Student: The target is small ribosomal subunit protein uS9: MMDKAIFNGLGRRKTSVARVYIVSGNGKLTINDKIFASAEEYFKDRVRARHAFEPLVVTNNDGKLDVFVRVEGGGLSGQAGAVRLALARALIKMDTSFKPVLKSHGMLSRDPRMVERKKYGLRKARRAPQYSKR

The starting binder is a nanobody: QVQLVESGGGLVQAGGSLRLSCAASGFDFSQNVMAWYRQAPGKQRELVAAILFGTLIEYADFVKGRFTISRGNAKNTVYLQMNSLSVEDTAVYYCATSNPISLRSEPKYWGQGTQVTVSS

Here is the predicted structure of the unmutated complex.
């Protein structure tokens, strides 16, 4: 009877790509068509698993959603980052009120530190702009 | 072009079993909701079961554990195993696909249907 909406988001990290689907549930986790008891079973590392699914924790959704992941490419660390971004984006589609907390934890950028590092050399001449009146 | 081809319908006695198949082509099977609907004479078409990813599954209340939806990973085929059939299950059964917005989202493509007739 109840129509459960499915929300999804896409995330990339290095060569890894993930698409995450979420629906109201009880914490079921499916990755690439296999059911996992925990994210650690897939990611083989507790820190990596926690990193990937931190968006659920910071939005107080841990244990309340079933999560379905399609992930490919790269190593497990890149995949964890891709899943993290995809999950954060899916959560915002589910409820836009999550955006401030997800953004404040840096979960909505593919890699803001790598992007900022690439731009640092090009922006050194702009650190003291001559055009403050602009 | 999208094609959904049902098979496996027929005449069966009450209490019996039947397995429907739906071969899908012309779209990305793995990222779409696949569903079975049915329509009895004079009634509106109604959802029977829906599946996404092989593990996200929903059944209509009237199924009551009698039917099982599944998919063949490599064959772009979705199945409906129907057990403990009663005369109230007599209908044309349609395979359908929809965007993954919800398991009950309005289908965008339909098969031609396969008749299931349950005799008492």
């Amino acid at each position: 009877m109840m129509d459960k909406a499915i929300f999804n988001g896409l995330g990339r990290r290095k060569t890894s790509v993930a698409r995450v689907y979420i629906v109201s549930g009880n914490g079921k986790l499916t990755i690439n068509d296999k059911i996992f008891a925990s994210a650690e079973e897939y990611f083989k590392d507790r820190v990596r698993a926690r990193h990937a699914f931190e968006p659920l924790v910071v939005t107080n959704n841990d244990g309340k959603l079933d999560v379905f992941v399609r992930v490919e490419g790269g190593g497990l660390s890149g995949q964890a980052g891709a899943v993290r971004l995809a999950l954060a984006r899916a959560l915002i589609k589910m409820d836009t009120s999550f955006k401030p907390v997800l953004k404040s934890h840096g979960m909505l950028s593919r890699d803001p530190r790598m992007v900022e590092r690439k731009k640092y050399g090009l922006r050194k001449a702009r650190r003291a702009p001559q055009y403050s009146k602009r | 072009q999208v094609q959904l081809v049902e098979s496996g319908g027929g005449l069966v006695q009450a209490g019996g079993s039947l397995r429907l198949s739906c071969a899908a082509s012309g779209f990305d099977f793995s990222q779409n909701v696949m569903a079975w609907y049915r329509q009895a004479p004079g009634k509106q078409r109604e959802l029977v079961a829906a599946i996404l990813f092989g593990t996200l599954i929903e059944y209509a209340d009237f199924v009551k554990g009698r039917f099982t939806i599944s998919r063949g990973n490599a064959k772009n085929t979705v199945y409906l195993q129907m057990n403990s059939l009663s005369v109230e299950d007599t209908a044309v059964y349609y395979c359908a696909t929809s965007n993954p917005i919800s398991l009950r989202s309005e289908p965008k493509y339909w098969g031609q249907g396969t008749q299931v007739t349950v005799s008492s």

Where do they meet?

Tutor: The nanobody's CDR loops cover target strands bearing Tyr21, Thr30 and Phe68, and the target's N-terminal stretch around Asp3 and Ile6. Numbering is sequential along each chain, not an antibody scheme. All structures and binding outcomes here are computed, not measured.

Student: Binder Thr55, in CDR2, hydrogen-bonds to target Lys28 and Thr30 and rests against Thr30 and Ile35. Does p.Thr55Glu leave affinity intact?

Tutor: No, predicted affinity drops, so the start remains our reference, the best design so far. No reliable pose emerges, but a long, charged glutamate may fit poorly where compact threonine sits.

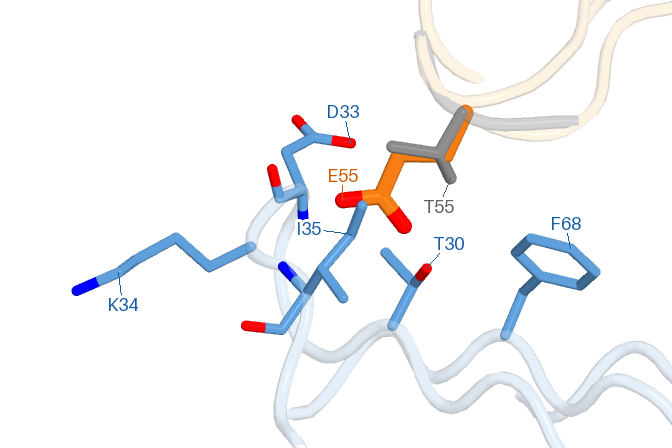
Binder p.Thr55Glu overlaid on the reference pose, with the old side chain gray, the new one orange, and target Thr30, Asp33 and Ile35 among the blue residues. Here and below, any dashes link polar atoms that lie close in one sampled model; only those that persist from model to model count as bonds in the text.

Student: Binder Gln31 in CDR1 hydrogen-bonds to target Tyr21, and Ile101 in CDR3 pairs backbones with target Ile6. With p.Gln31Tyr and p.Ile101Asp, is binding tighter or looser?

Tutor: Looser than the reference, as modelled. The binder's placement is uncertain, and this design cannot separate the two mutations' effects.

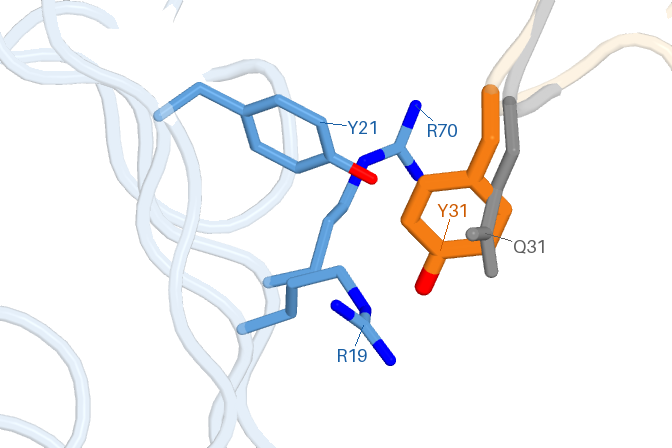
Binder p.Gln31Tyr with target Arg19, Tyr21 and Arg70.

Student: Binder Leu103, in CDR3, only grazes target Lys4 and Ile6. What does p.Leu103Phe do to complex formation?

Tutor: Complex formation is predicted to be disfavoured. There is no dependable pose to explain why, though a rigid ring may be harder to accommodate than leucine.

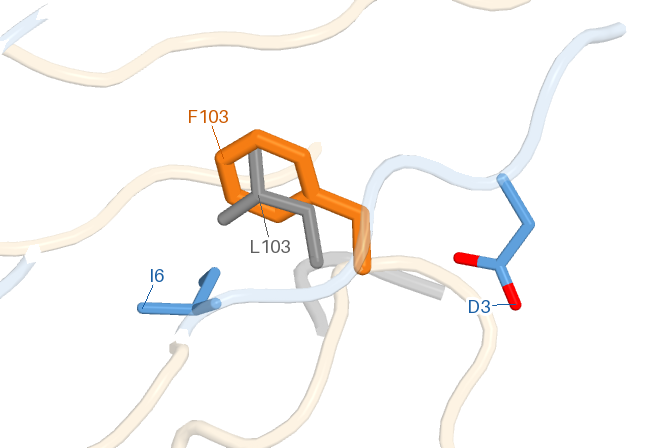
Binder p.Leu103Phe overlaid on the reference pose, with target Asp3 and Ile6.

Student: Back to binder Ile101 and its backbone bond to target Ile6. Briefly: p.Ile101Tyr and binding?

Tutor: Essentially no predicted effect, so the reference stays. Tyrosine keeps the same hydrogen bond, probably because a bond between main chains depends little on the side chain.

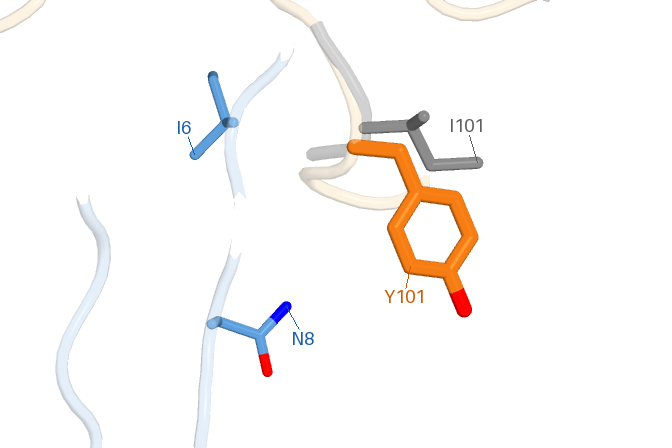
Binder p.Ile101Tyr with target Ile6 and Asn8.

Student: Binder Pro100, in CDR3, lies against target Tyr21. Is p.Pro100Lys a gain-of-binding mutation?

Tutor: No, it is predicted to lose binding heavily, with no trustworthy pose. Proline both restrains a loop and offers a nonpolar ring to an aromatic face; flexible, charged lysine probably does neither well.

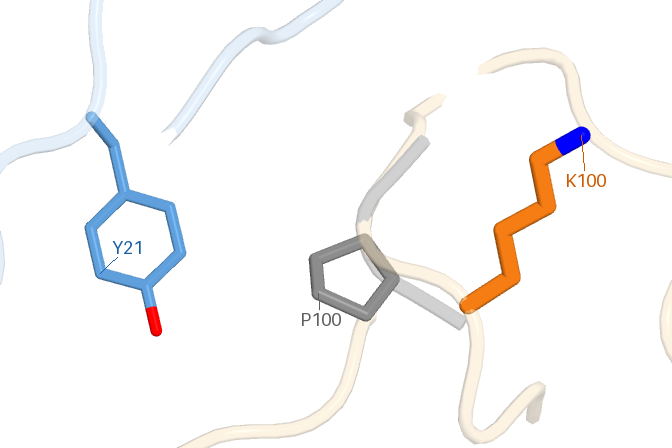
Binder p.Pro100Lys overlaid on the reference pose, with target Tyr21.

Student: In CDR2, binder Phe53 contacts target Tyr21 and Phe68, while binder Glu58 brushes target Met2. Do p.Phe53Tyr and p.Glu58Ser together leave binding unchanged?

Tutor: No, computed binding goes down sharply, and the pose is unresolved. Burying a new hydroxyl among the target's aromatic rings could be costly, but neither mutation is tested alone.

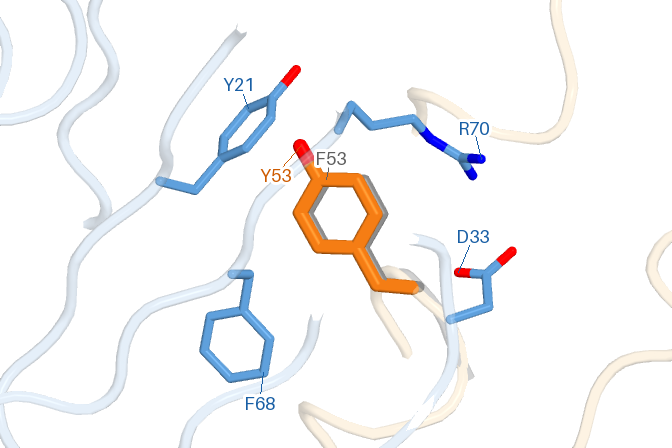
Binder p.Phe53Tyr overlaid on the reference pose, with target Tyr21, Asp33, Phe68 and Arg70.

Student: Binder Ser30, in CDR1, scarcely reaches target Arg70, and binder Ile101 has its backbone bond to target Ile6. Do p.Ser30Glu and p.Ile101Thr leave affinity intact?

Tutor: Predicted affinity actually increases, and both mutations enter the reference. Glu30 forms a salt bridge with target Arg70, despite the like charge of target Asp33 nearby, while Thr101 keeps the backbone bond. The salt bridge is a plausible reason, though the pair shares the credit.

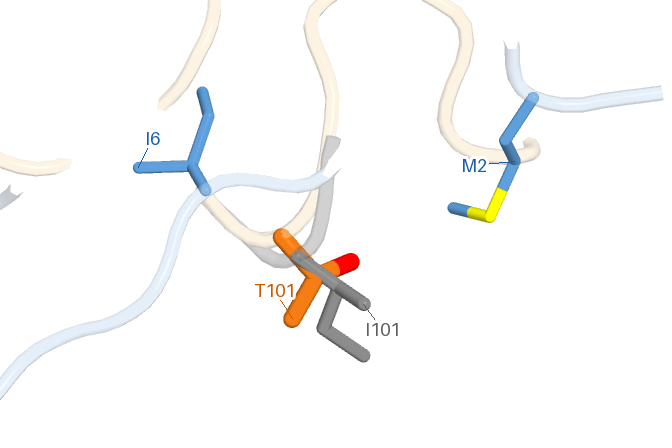
Binder p.Ile101Thr with target Met2 and Ile6.

Student: Binder Pro100 still rests on target Tyr21. Does the p.Pro100Met design bind more tightly or more loosely than this reference?

Tutor: Far more loosely, by prediction. Methionine still meets Tyr21, but binder Thr55 loses its packing against target Ile35. Since lysine also fares badly, proline's shape and rigidity seem to matter more than nonpolar contact alone.

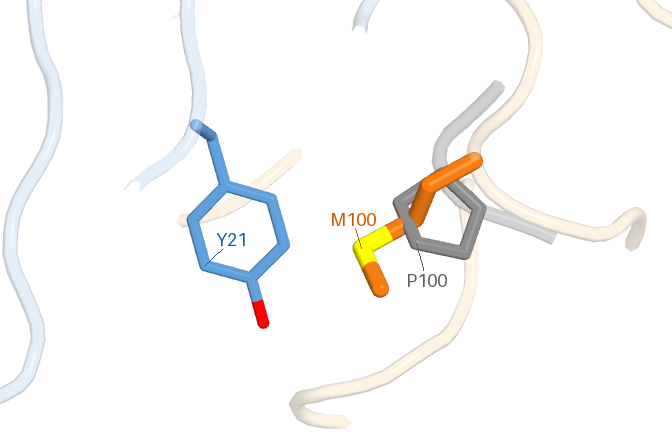
Binder p.Pro100Met with target Tyr21.

Student: In this reference, binder Ser102 in CDR3 makes only glancing contact with target Lys4 and Ile6. What is the outlook for complex formation with p.Ser102Leu?

Tutor: It is predicted to be strongly disfavoured, and the binder cannot be placed reliably. Serine's sparse contacts do not explain that; perhaps the loop needs a small or polar residue here.

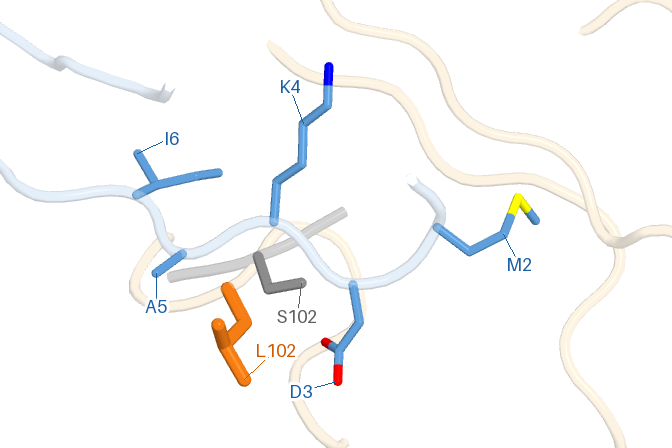
Binder p.Ser102Leu with target residues Met2 through Ile6.

Student: Binder Phe53 sits against target Tyr21 and Phe68. In short: p.Phe53Met and binding?

Tutor: It greatly improves predicted binding and is carried forward. Met53 lies against target Tyr21 and Arg70. Binder Leu52 gains packing with target Ile6 and Tyr21, and binder Gly54 gains a backbone hydrogen bond to target Asp33. In exchange, binder Gln31 loses its bond to Tyr21, and binder Thr55 its contacts with target Lys28 and Ile35. A flexible, nonpolar chain may let CDR2 settle better than a ring does.

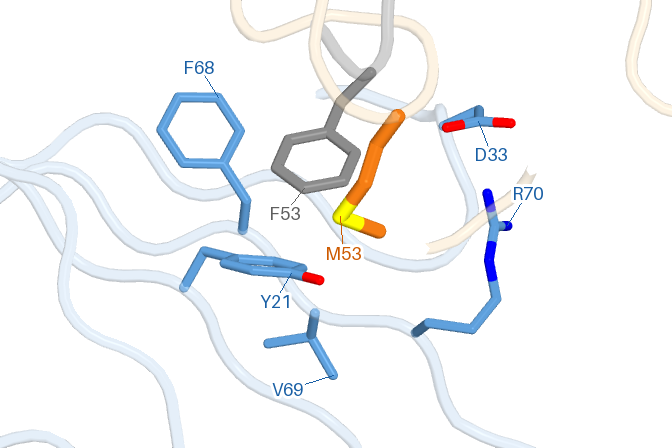
Binder p.Phe53Met with target Tyr21, Asp33, Phe68 and Arg70.

Student: Binder Thr101 pairs backbones with target Ile6. Should p.Thr101Asp count as a gain of binding?

Tutor: No, it is about neutral in the prediction, and Thr101 stays. The backbone bond persists, again suggesting a tolerant position.

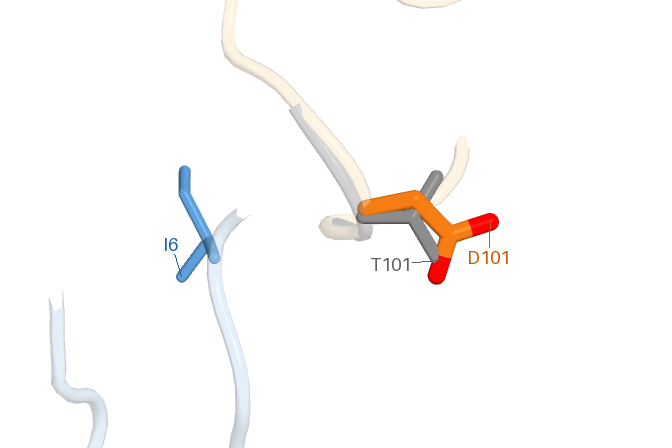
Binder p.Thr101Asp with target Ile6.

Student: Binder Leu56, in CDR2, nestles against target Ile6 and Phe68. Does p.Leu56Tyr leave binding unchanged?

Tutor: No, modelled binding goes down. Tyrosine keeps both contacts and reaches target Val23, and binder Gln31 gains a backbone hydrogen bond to target Tyr21. However, binder Gly54 loses its bond to target Asp33. The larger ring may nudge CDR2 out of place.

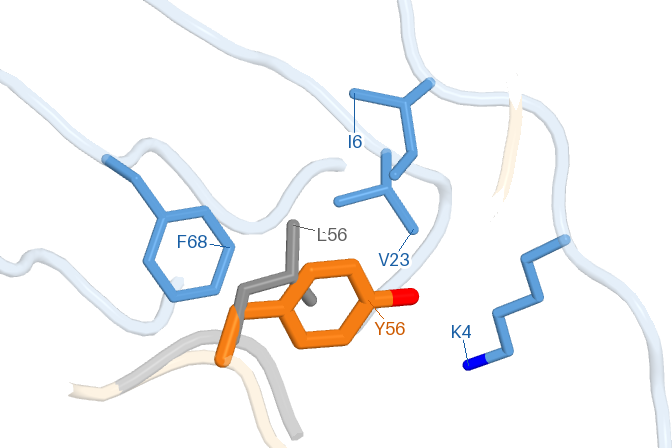
Binder p.Leu56Tyr with target Ile6, Val23 and Phe68.

Student: Binder Gln31 now leans on target Arg19, and binder Arg104, in CDR3, on target Met1 and Asp3. Is affinity intact after p.Gln31Tyr and p.Arg104Val?

Tutor: No, it is expected to drop. Both new residues keep those contacts, and Tyr31 adds packing with target Tyr21 and Arg70 plus a backbone hydrogen bond to Tyr21, so the contacts do not explain the loss. Removing a positive charge near Asp3 may hurt, as may Tyr31, which appears in both this and an earlier weaker design, but neither is isolated.

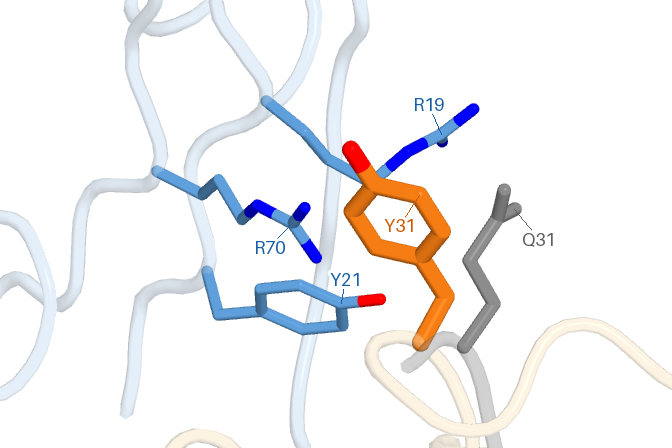
Binder p.Gln31Tyr beside target Arg19, Tyr21 and Arg70.

Student: Binder Glu58 now touches target Met1. Does p.Glu58Gly make binding tighter or looser?

Tutor: Tighter, as predicted, and this design becomes the reference. Gly58 hardly contacts target Met1 or Met2, but binder Leu47, in the framework, and Leu103 now pack against Met2. Binder Glu30 adds packing with target Arg70, while binder Ser102 loses a hydrogen bond that the preceding reference makes to target Asp3. Removing the side chain may make room for the target's N-terminus.

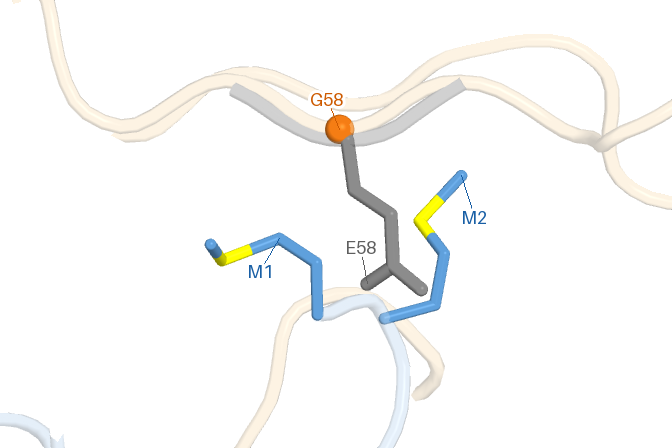
Binder p.Glu58Gly with target Met1 and Met2.

Student: Binder Leu56 still contacts target Ile6 and Phe68. How does p.Leu56Met affect complex formation?

Tutor: It is predicted to be strongly disfavoured. Met56 keeps Ile6 but loses Phe68, and the pose shifts. Binder Glu30 loses its salt bridge and packing with target Arg70, and its backbone hydrogen bond to target Tyr21. Taken with the tyrosine result, this suggests that leucine's compact, branched shape helps seat the binder.

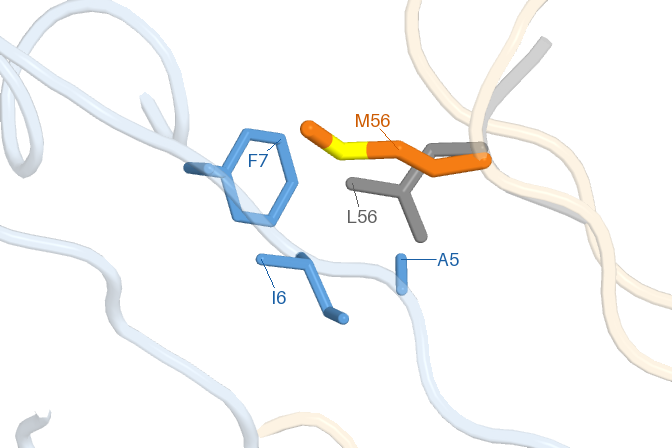
Binder p.Leu56Met, with the old binder overlaid on the new pose, beside target Ala5, Ile6 and Phe7.

Student: Which design ranks highest overall?

Tutor: The one carrying p.Ser30Glu, p.Phe53Met, p.Glu58Gly and p.Ile101Thr. Its predicted binding is far better than the start's, and its interface is modelled with confidence.

Its sequence is: QVQLVESGGGLVQAGGSLRLSCAASGFDFEQNVMAWYRQAPGKQRELVAAILMGTLIGYADFVKGRFTISRGNAKNTVYLQMNSLSVEDTAVYYCATSNPTSLRSEPKYWGQGTQVTVSS

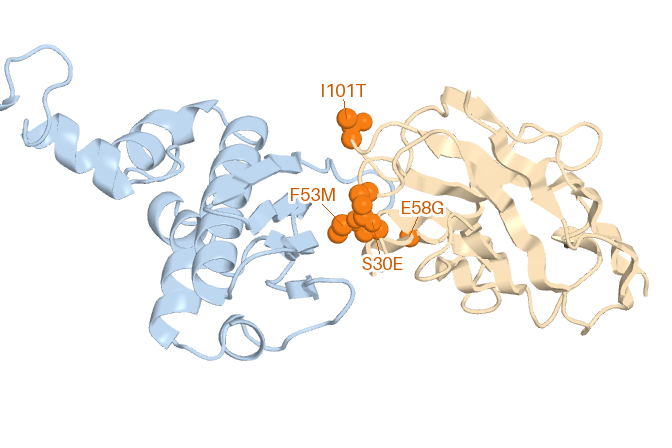
The final complex, with the target pale blue, the binder pale orange and side chains that differ from the start as orange spheres.

Student: What does this target want from a binder?

Tutor: The predictions favour a closely fitted nonpolar core: binder Leu52, flexible Met53, branched Leu56 and rigid Pro100 over the patch formed by target Ile6, Tyr21 and Phe68. Around it, acidic binder Glu30 pairs with target Arg70, and basic binder Arg104 with target Asp3. Backbone hydrogen bonds join binder Gly54 to target Asp33, binder 101 to target Ile6, and binder 103 and 104 to target Met2. Position 101 accepts varied side chains, and glycine is preferred to glutamate at 58.

On the binder, the predictions discourage replacing Pro100 or Leu56, keeping an aromatic ring at 53, and introducing glutamate at 55, leucine at 102 or phenylalanine at 103. Fit appears to matter more here than simply adding contacts.